# Designing a minibinder for aspartate kinase

The target is aspartate kinase from Calditrichota, possibly a single domain of it.

Target sequence: MIKIGGLVDQTNLTMYAITSLKDRPGAAAEVLNLFAREHINLEYITEGCCQQNYASLVFCVNSEFSQKVDTIIRENIEEHANHIRKREYVCILGIYGPHFREKPAIAAHFCSVLGRAGINILGLSSSISTISAIIDIREREKALNALMQVFKLP

Starting binder: GSKLIEEMVKSDDDQESAIKRAFEKREELLKENGAKSEDEVLSFSAVFFEEDGKRVFILFIVLKN

The two are predicted to dock like this:
């Protein structure tokens, strides 16, 4: 078993993916500022910039904010993005620990554990101390059981 | 200072194959962008979708300068 520091377990989430935001560097930051002004907390966020100054933004919000997020996106973002996708009824499960030295191998193992349990991964994130996945909320208990067979809590 | 890398890939693979390819593509992008060690990687993310019956994934990599 692999020792970890704890679990990430966040429910009642809606996932948004906005890809190919055109026009300028900083387009994703402008979107994030809109959410901040409306006091919408983002639970999972990743931002990228590809060649030709396109940007992508993927995040989750508590579903209580999804209608407000929909309005902000429609009013400020839809004309500037090629693809906007929304997935309701998701959760975030993850592991964190102070001793992760080879994160790509641990991240791949985390994905393999979920995959062997038949769990569809909607998103994966790996940072300095945390590895997490966005999954359908209906898969949460099965995913948690699978992870606990491999990763050992303190 | 950081450098952001994004890559979108269309795939007709099942999830296990798509995840494997995402990690392989991660290694390819790190090499192409001159990363010398894993210490240079601040974060790595992958987002998976289905579009027109095919899997699509987007990679996001943040490298320190």
């Amino acid at each position: 078993m692999i020792k970890i520091g704890g679990l990430v377990d966040q429910t009642n989430l809606t996932m948004y993916a906005i890809t190919s935001l055109k026009d300028r560097p900083g387009a994703a930051a402008e979107v994030l500022n809109l959410f901040a002004r409306e006091h919408i907390n983002l639970e999972y966020i990743t931002e990228g910039c590809c060649q030709q100054n396109y940007a992508s933004l993927v995040f989750c919000v508590n579903s209580e904010f999804s209608q407000k997020v929909d309005t902000i996106i429609r009013e400020n973002i839809e004309e500037h993005a090629n693809h906007i996708r929304k997935r309701e009824y998701v959760c975030i499960l993850g592991i964190y620990g102070p001793h992760f030295r080879e994160k790509p191998a641990i991240a791949a193992h985390f994905c393999s554990v979920l995959g062997r349990a038949g769990i569809n991964i909607l998103g994966l994130s790996s940072s300095i101390s945390t590895i997490s996945a966005i999954i359908d909320i209906r898969e949460r208990e099965k995913a948690l059981n699978a992870l606990m067979q491999v990763f050992k809590l303190p | 200072g950081s450098k952001l890398i994004e890559e979108m890939v269309k795939s007709d693979d099942d999830q296990e194959s798509a995840i494997k390819r995402a990690f392989e593509k991660r290694e390819e992008l790190l090499k192409e962008n001159g990363a010398k060690s894993e210490d240079e990687v601040l974060s790595f993310s992958a987002v998976f979708f289905e579009e027109d019956g095919k899997r699509v994934f987007i990679l996001f990599i943040v490298l320190k300068n």

All structures and binding effects here are computed predictions, not measurements.

## Trial 1

On the binder's strands, L4 grazes target E47–C49, A46 pairs backbones with target L124, and F60 rests on target T46–G48, S56 and V58. Which is predicted to bind more tightly, the starting design or its L4Y, A46Y, F60Q variant?

The starting design, by far. The variant has no reliable docking position. Tyrosine may crowd the paired strands, or glutamine may poorly replace the ring.

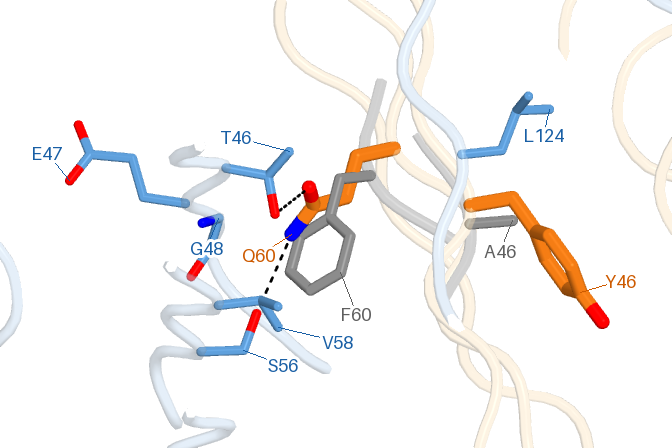
F60Q and A46Y near target T46–G48, S56, V58 and L124, with old side chains gray, new ones orange and target residues blue. Only one of the repeated predictions is pictured each time, with dashes for its possible hydrogen bonds; only those that persist from model to model count as bonds in the text.

## Trial 2

L4 skims target E47–C49, while E16, on the binder's helix, has no steady partner. Will L4A with E16D strengthen predicted binding?

Yes, and this becomes the current lead. A4 brushes target C49, D16 brushes target G115, and binder E6 settles against target S56. Shorter side chains may ease the fit.

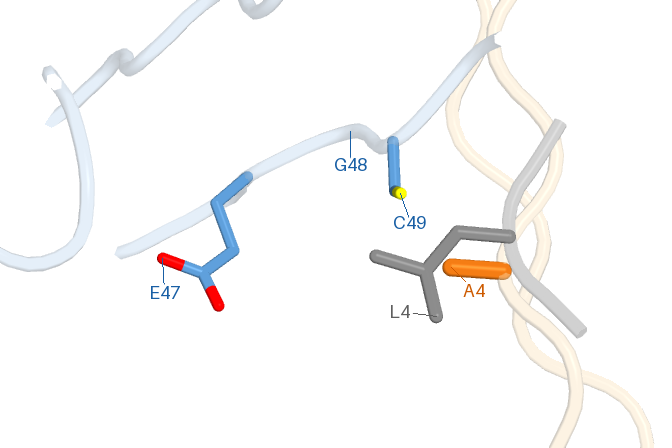
L4A beside target E47, G48 and C49.

## Trial 3

Helix residue Q15 hydrogen-bonds to the backbone of target I119 and I121; strand residue E51 grazes target R85. Do Q15L and E51F weaken or strengthen the predicted grip?

They weaken it greatly, leaving no credible pose. Leucine's side chain cannot make those hydrogen bonds, though E51F may share the blame.

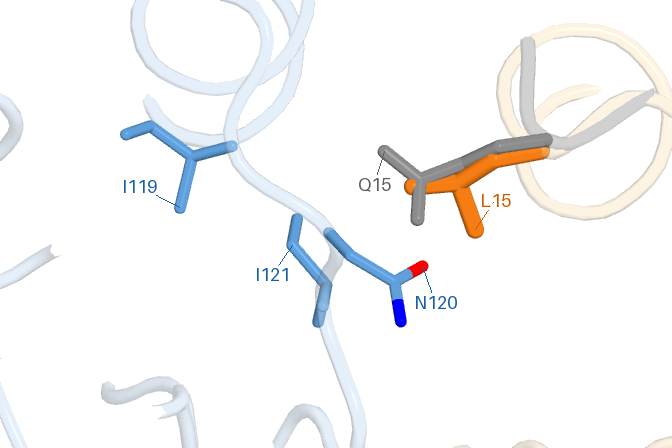
Q15L beside target I119, N120 and I121.

## Trial 4

Strand residues F44 and F48 pair backbones with target S126 and L122, and lie against target S126 and I121, respectively. Do F44H and F48Y leave the target more firmly held in the model?

No, far less firmly, with no dependable placement. Both rings become more polar, which may be costly if they are buried.

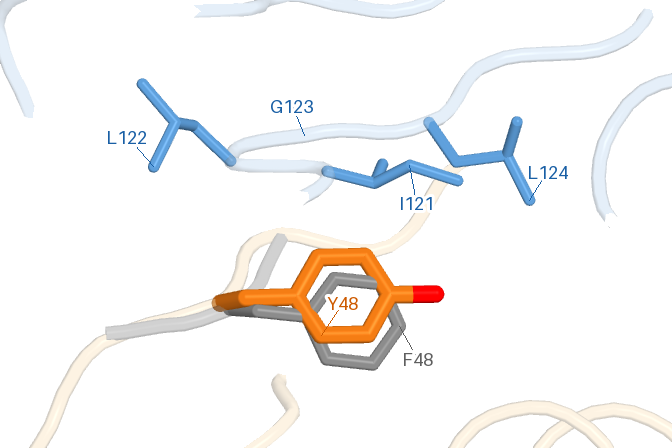
F48Y beside target I121–L124.

## Trial 5

Strand residue S45 hydrogen-bonds to target T46 and S125, R55 grazes target N120, and helix residue R21 has no steady contact. Is the R21L, S45N, R55P variant predicted to bind worse than the current lead?

No, it is better, and all three changes carry forward. N45 hydrogen-bonds to target Y44 and S125, while L21 and P55 have no regular partners. The longer amide's reach may help, although its effect is not isolated.

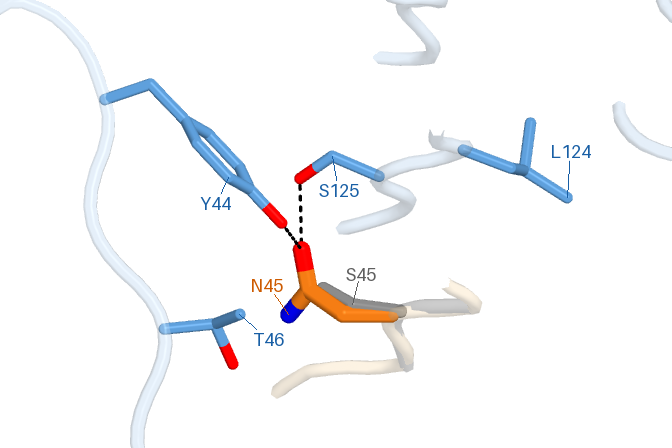
S45N among target Y44, T46, L124 and S125.

## Trial 6

Q15 meets target N120 and I121, strand residue L42 skims target S127 and I128, and F48 covers target I121 and L122. How would predicted binding shift with Q15M, L42I and F48Y?

It would drop sharply, and no convincing complex forms. F48Y is again a suspect, as is losing the amide at 15.

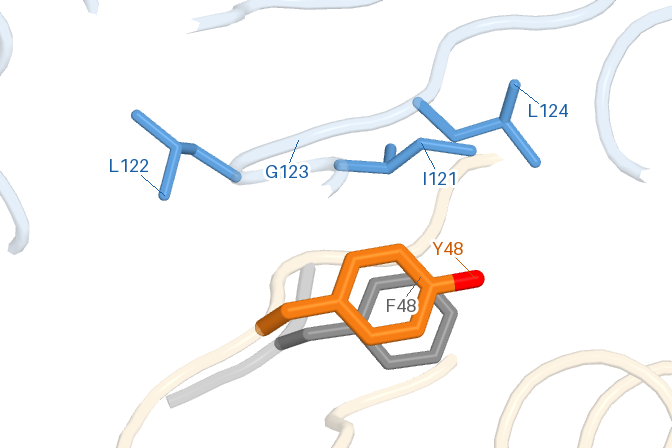
F48Y near target I121–L124.

## Trial 7

L42 grazes target S127 and I128, F48 lies on target I121 and L122, and E50's backbone hydrogen-bonds to target R85. Which should bind more tightly, the L42Q, F48A, E50R variant or the current lead?

The current lead, by a wide predicted margin. A48 keeps the backbone pairing but loses target I121, R50 loses target R85, and Q42 only brushes target S127. Removing the ring probably leaves nonpolar surface uncovered.

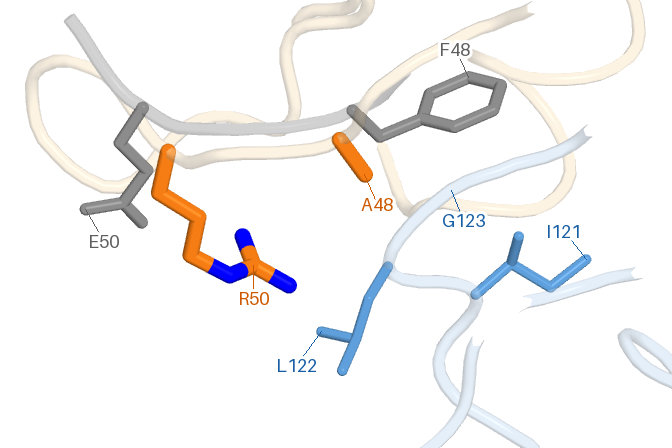
F48A and E50R, with target I121–G123.

## Trial 8

F44 and F48 pair with target S126 and L122; between them, N45 hydrogen-bonds to target Y44 and S125. Will F44L, N45Y and F48T improve modelled binding?

No, it becomes much weaker, with no trustworthy pose. Removing two rings and inserting another may reshape the strand too much.

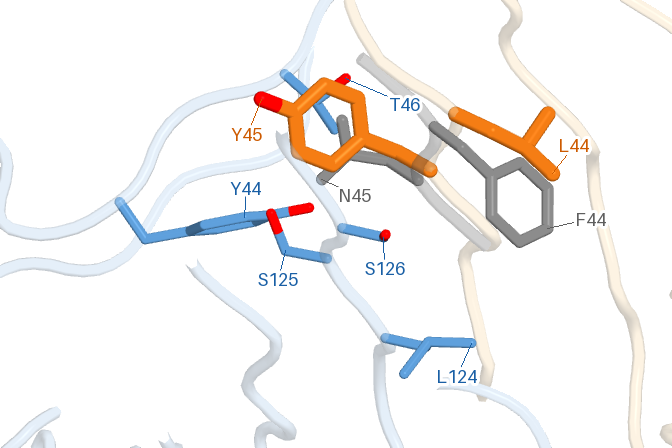
N45Y and F44L, laid onto the earlier design's pose, near target Y44, T46 and L124–S126.

## Trial 9

Helix residue R26 skims target P104, F48 covers target I121 and L122, and E51 grazes target H83 and R85. Do R26Q, F48N and E51F loosen or tighten the predicted hold?

They loosen it greatly. Q26 and F51 lose touch with the target, while N48 gains hydrogen bonds to target N120 and the I121 backbone. These apparently cannot make up for the lost contacts.

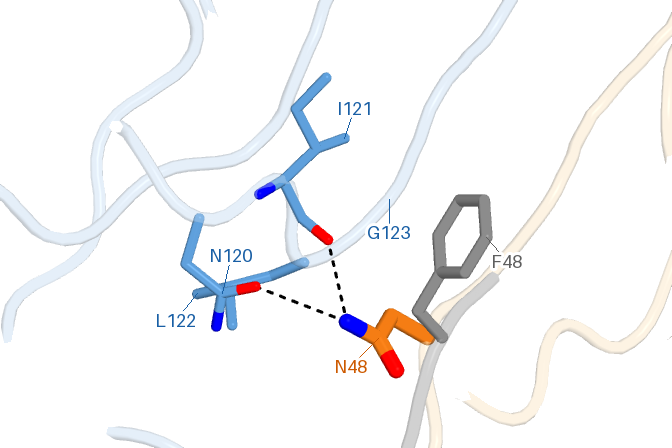
F48N beside target N120–G123.

## Trial 10

F48 sits against target I121 and L122, and E50's backbone bonds to target R85. Are F48Y and E50Q expected to give firmer binding?

No, far weaker. Both backbone interactions survive, but Y48 no longer nestles against target L122, and binder D39 comes near the like-charged target E102. The added hydroxyl may disturb the fit, though E50Q could contribute.

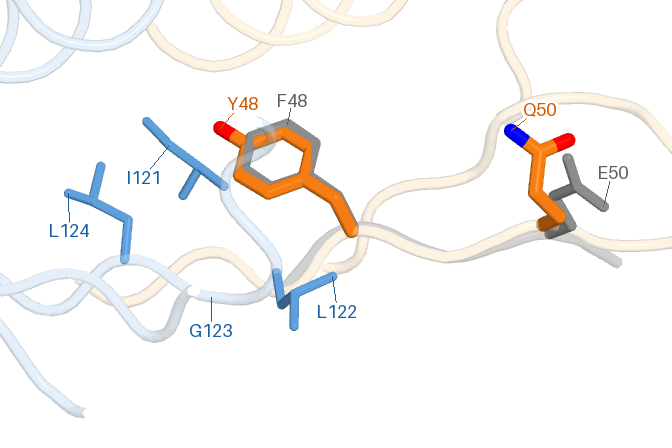
F48Y and E50Q, with target I121–L124.

## Trial 11

Helix residue I19 touches target C111, and E50 reaches target R85 through its backbone. Is the I19M, E50R variant predicted to be worse?

No, it is about equivalent, and the current lead stays. M19 adds contact with target I121 as binder F48 gives it up, perhaps an even trade. R50 keeps the backbone bond, suggesting that F48A or L42Q mattered more in trial 7.

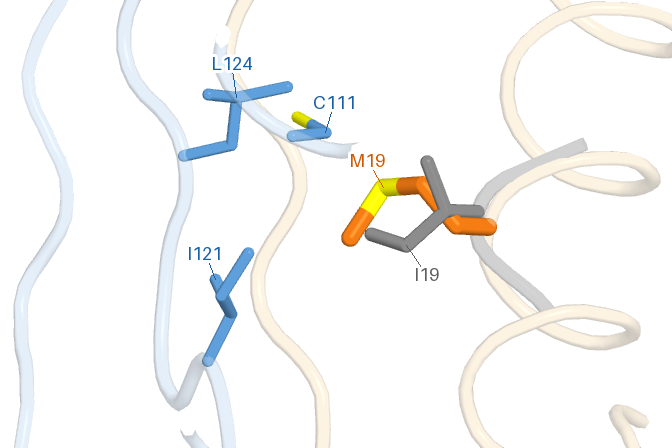
I19M near target C111, I121 and L124.

## Trial 12

L42 lightly touches target S127 and I128, while strand residue F49 leans on target R85. How would L42F and F49Y shift predicted binding?

It would weaken greatly. Y49 still meets target R85, and F42 additionally grazes target R101. Binder K64 also approaches R101, so repulsion may contribute, but the contacts explain little.

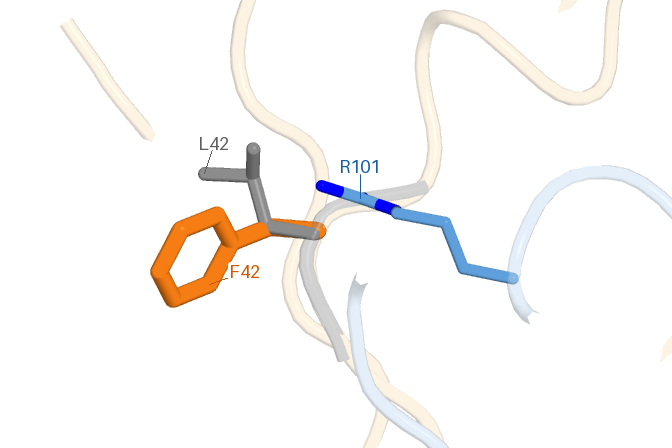
L42F near target R101.

## Trial 13

F49 rests on target R85, and F60 on target T46–G48 and S56. Which is modelled to bind more tightly, the current lead or its F49N, F60H variant?

The current lead, by far; the variant cannot be placed reliably. Smaller, more polar side chains probably cover these surfaces poorly.

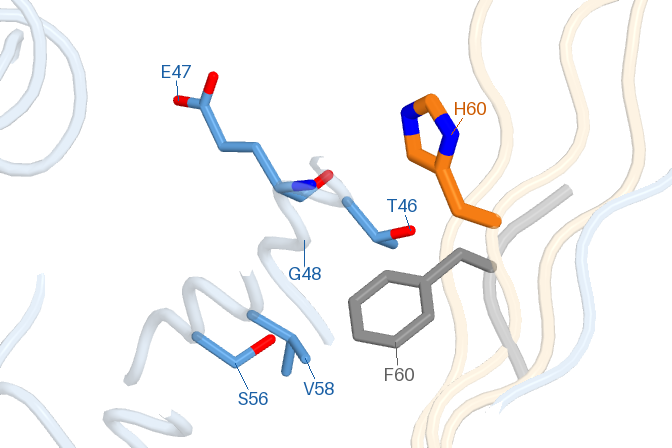
F60H near target T46–G48, S56 and V58.

## Trial 14

Strand residue V47 meets target V58, E51 skims target H83 and R85, and F60 covers target T46–G48 and S56. Will V47M, E51R and F60L strengthen predicted binding?

No, it falls steeply, without a settled pose. Methionine may crowd the interface, leucine lacks a flat ring, and arginine could repel target R85.

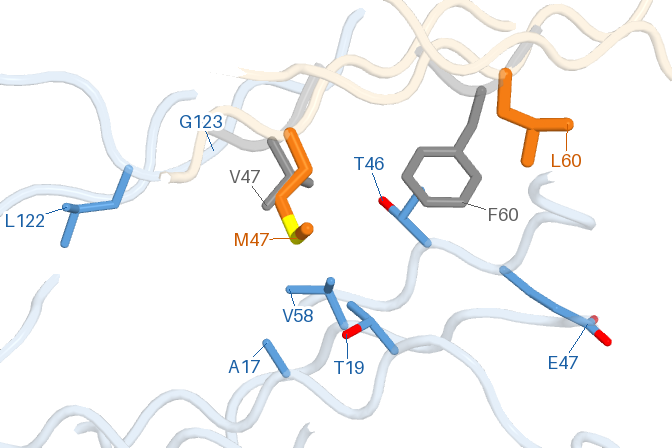
V47M and F60L among target A17, T19, T46, E47, V58, L122 and G123.

## Trial 15

V47 touches target V58, and E51 grazes target H83 and R85. Do V47A and E51K weaken or strengthen the computed grip?

They weaken it greatly. A47 contacts target T46 and V58, and K51 hydrogen-bonds to target S20. However, binder E6 and N45 lose their bonds to target S56 and Y44, and E6 nears the like-charged target E47. The binder may have shifted unfavorably.

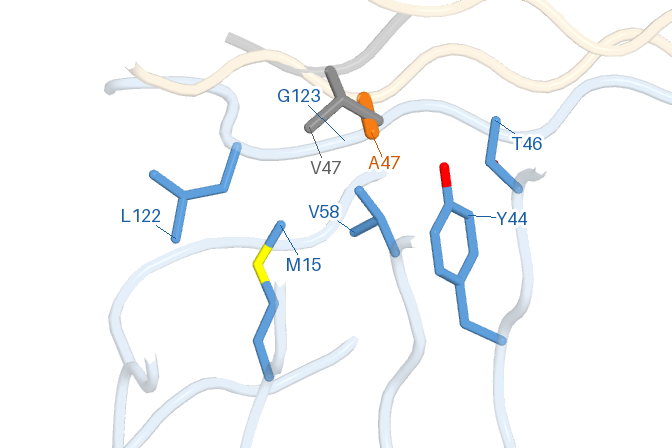
V47A among target M15, Y44, T46, V58, L122 and G123.

## Trial 16

Q15 lies against target N120 and I121, while strand residue K54 has no steady partner. Do Q15N and K54V leave the target more firmly bound in the model?

Yes, and this becomes the current lead. N15 hydrogen-bonds to the backbone of target I121, which binder I19 now also touches. V54 stays clear of the target. The shorter amide may fit more snugly, or valine may steady the binder's strand.

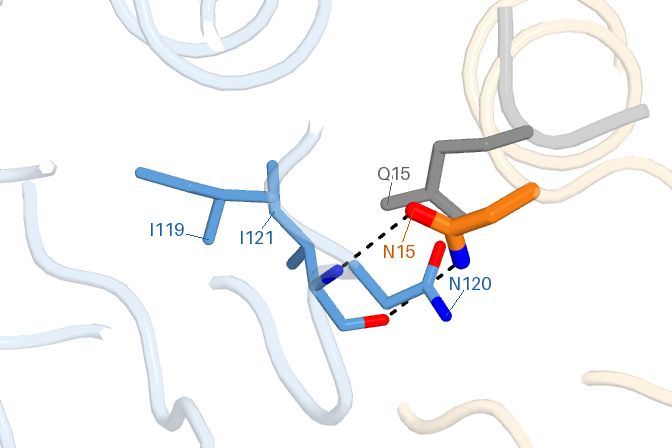
Q15N beside target I119, N120 and I121.

## Trial 17

Strand residue E6 touches target G48 and hydrogen-bonds to target S56; N45 bonds to target Y44 and S125. Is the E6W, N45T variant predicted to be worse?

Yes, much worse. W6 spreads over target G48, C49 and Q51 and bonds to C49's backbone, while T45 keeps target S125. Losing the bonds to target S56 and Y44 may outweigh the added surface.

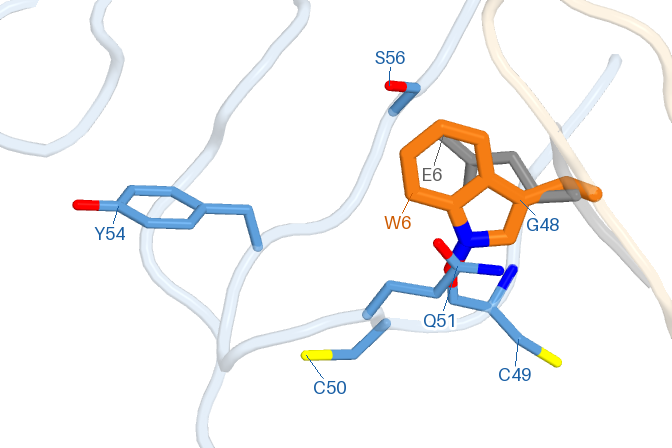
E6W near target G48–Q51, Y54 and S56.

## What the predictions favor

The best design comes from trial 16. It carries L4A, Q15N, E16D, R21L, S45N, K54V and R55P, and is predicted to bind far better than the start.

Final binder: GSKAIEEMVKSDDDNDSAIKLAFEKREELLKENGAKSEDEVLSFNAVFFEEDGVPVFILFIVLKN

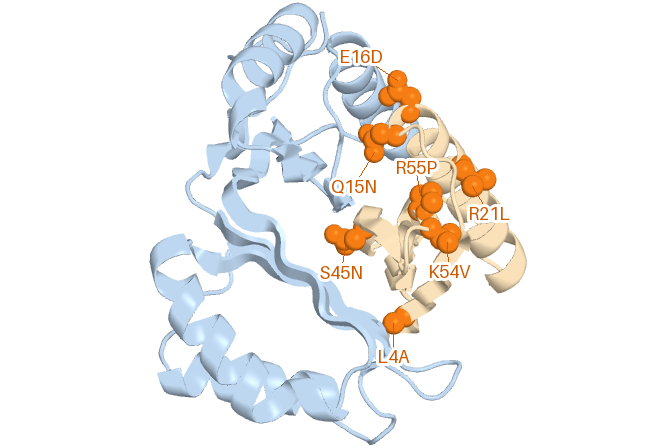
The final complex, with the target pale blue, the binder pale orange and changed side chains as orange spheres.

The predictions favor a binder strand whose F44, A46 and F48 pair backbones with target S126, L124 and L122. Nonpolar side chains surround this pairing: V47 on target V58, F60 across target T46–G48, I19 on target C111 and I121, and F23 against target A107, A108, C111 and L124.

Polar groups appear most useful where they have specific partners: E6 with target S56, N15 with the target I121 backbone, N45 with target Y44 and S125, and E51 with target T19 and H83.

Changes always came in groups, so individual preferences are inferred. The results argue against replacing F48, even with tyrosine, or F60, and against resizing V47, removing the amide at 15, or putting a positive or aromatic side chain at 51.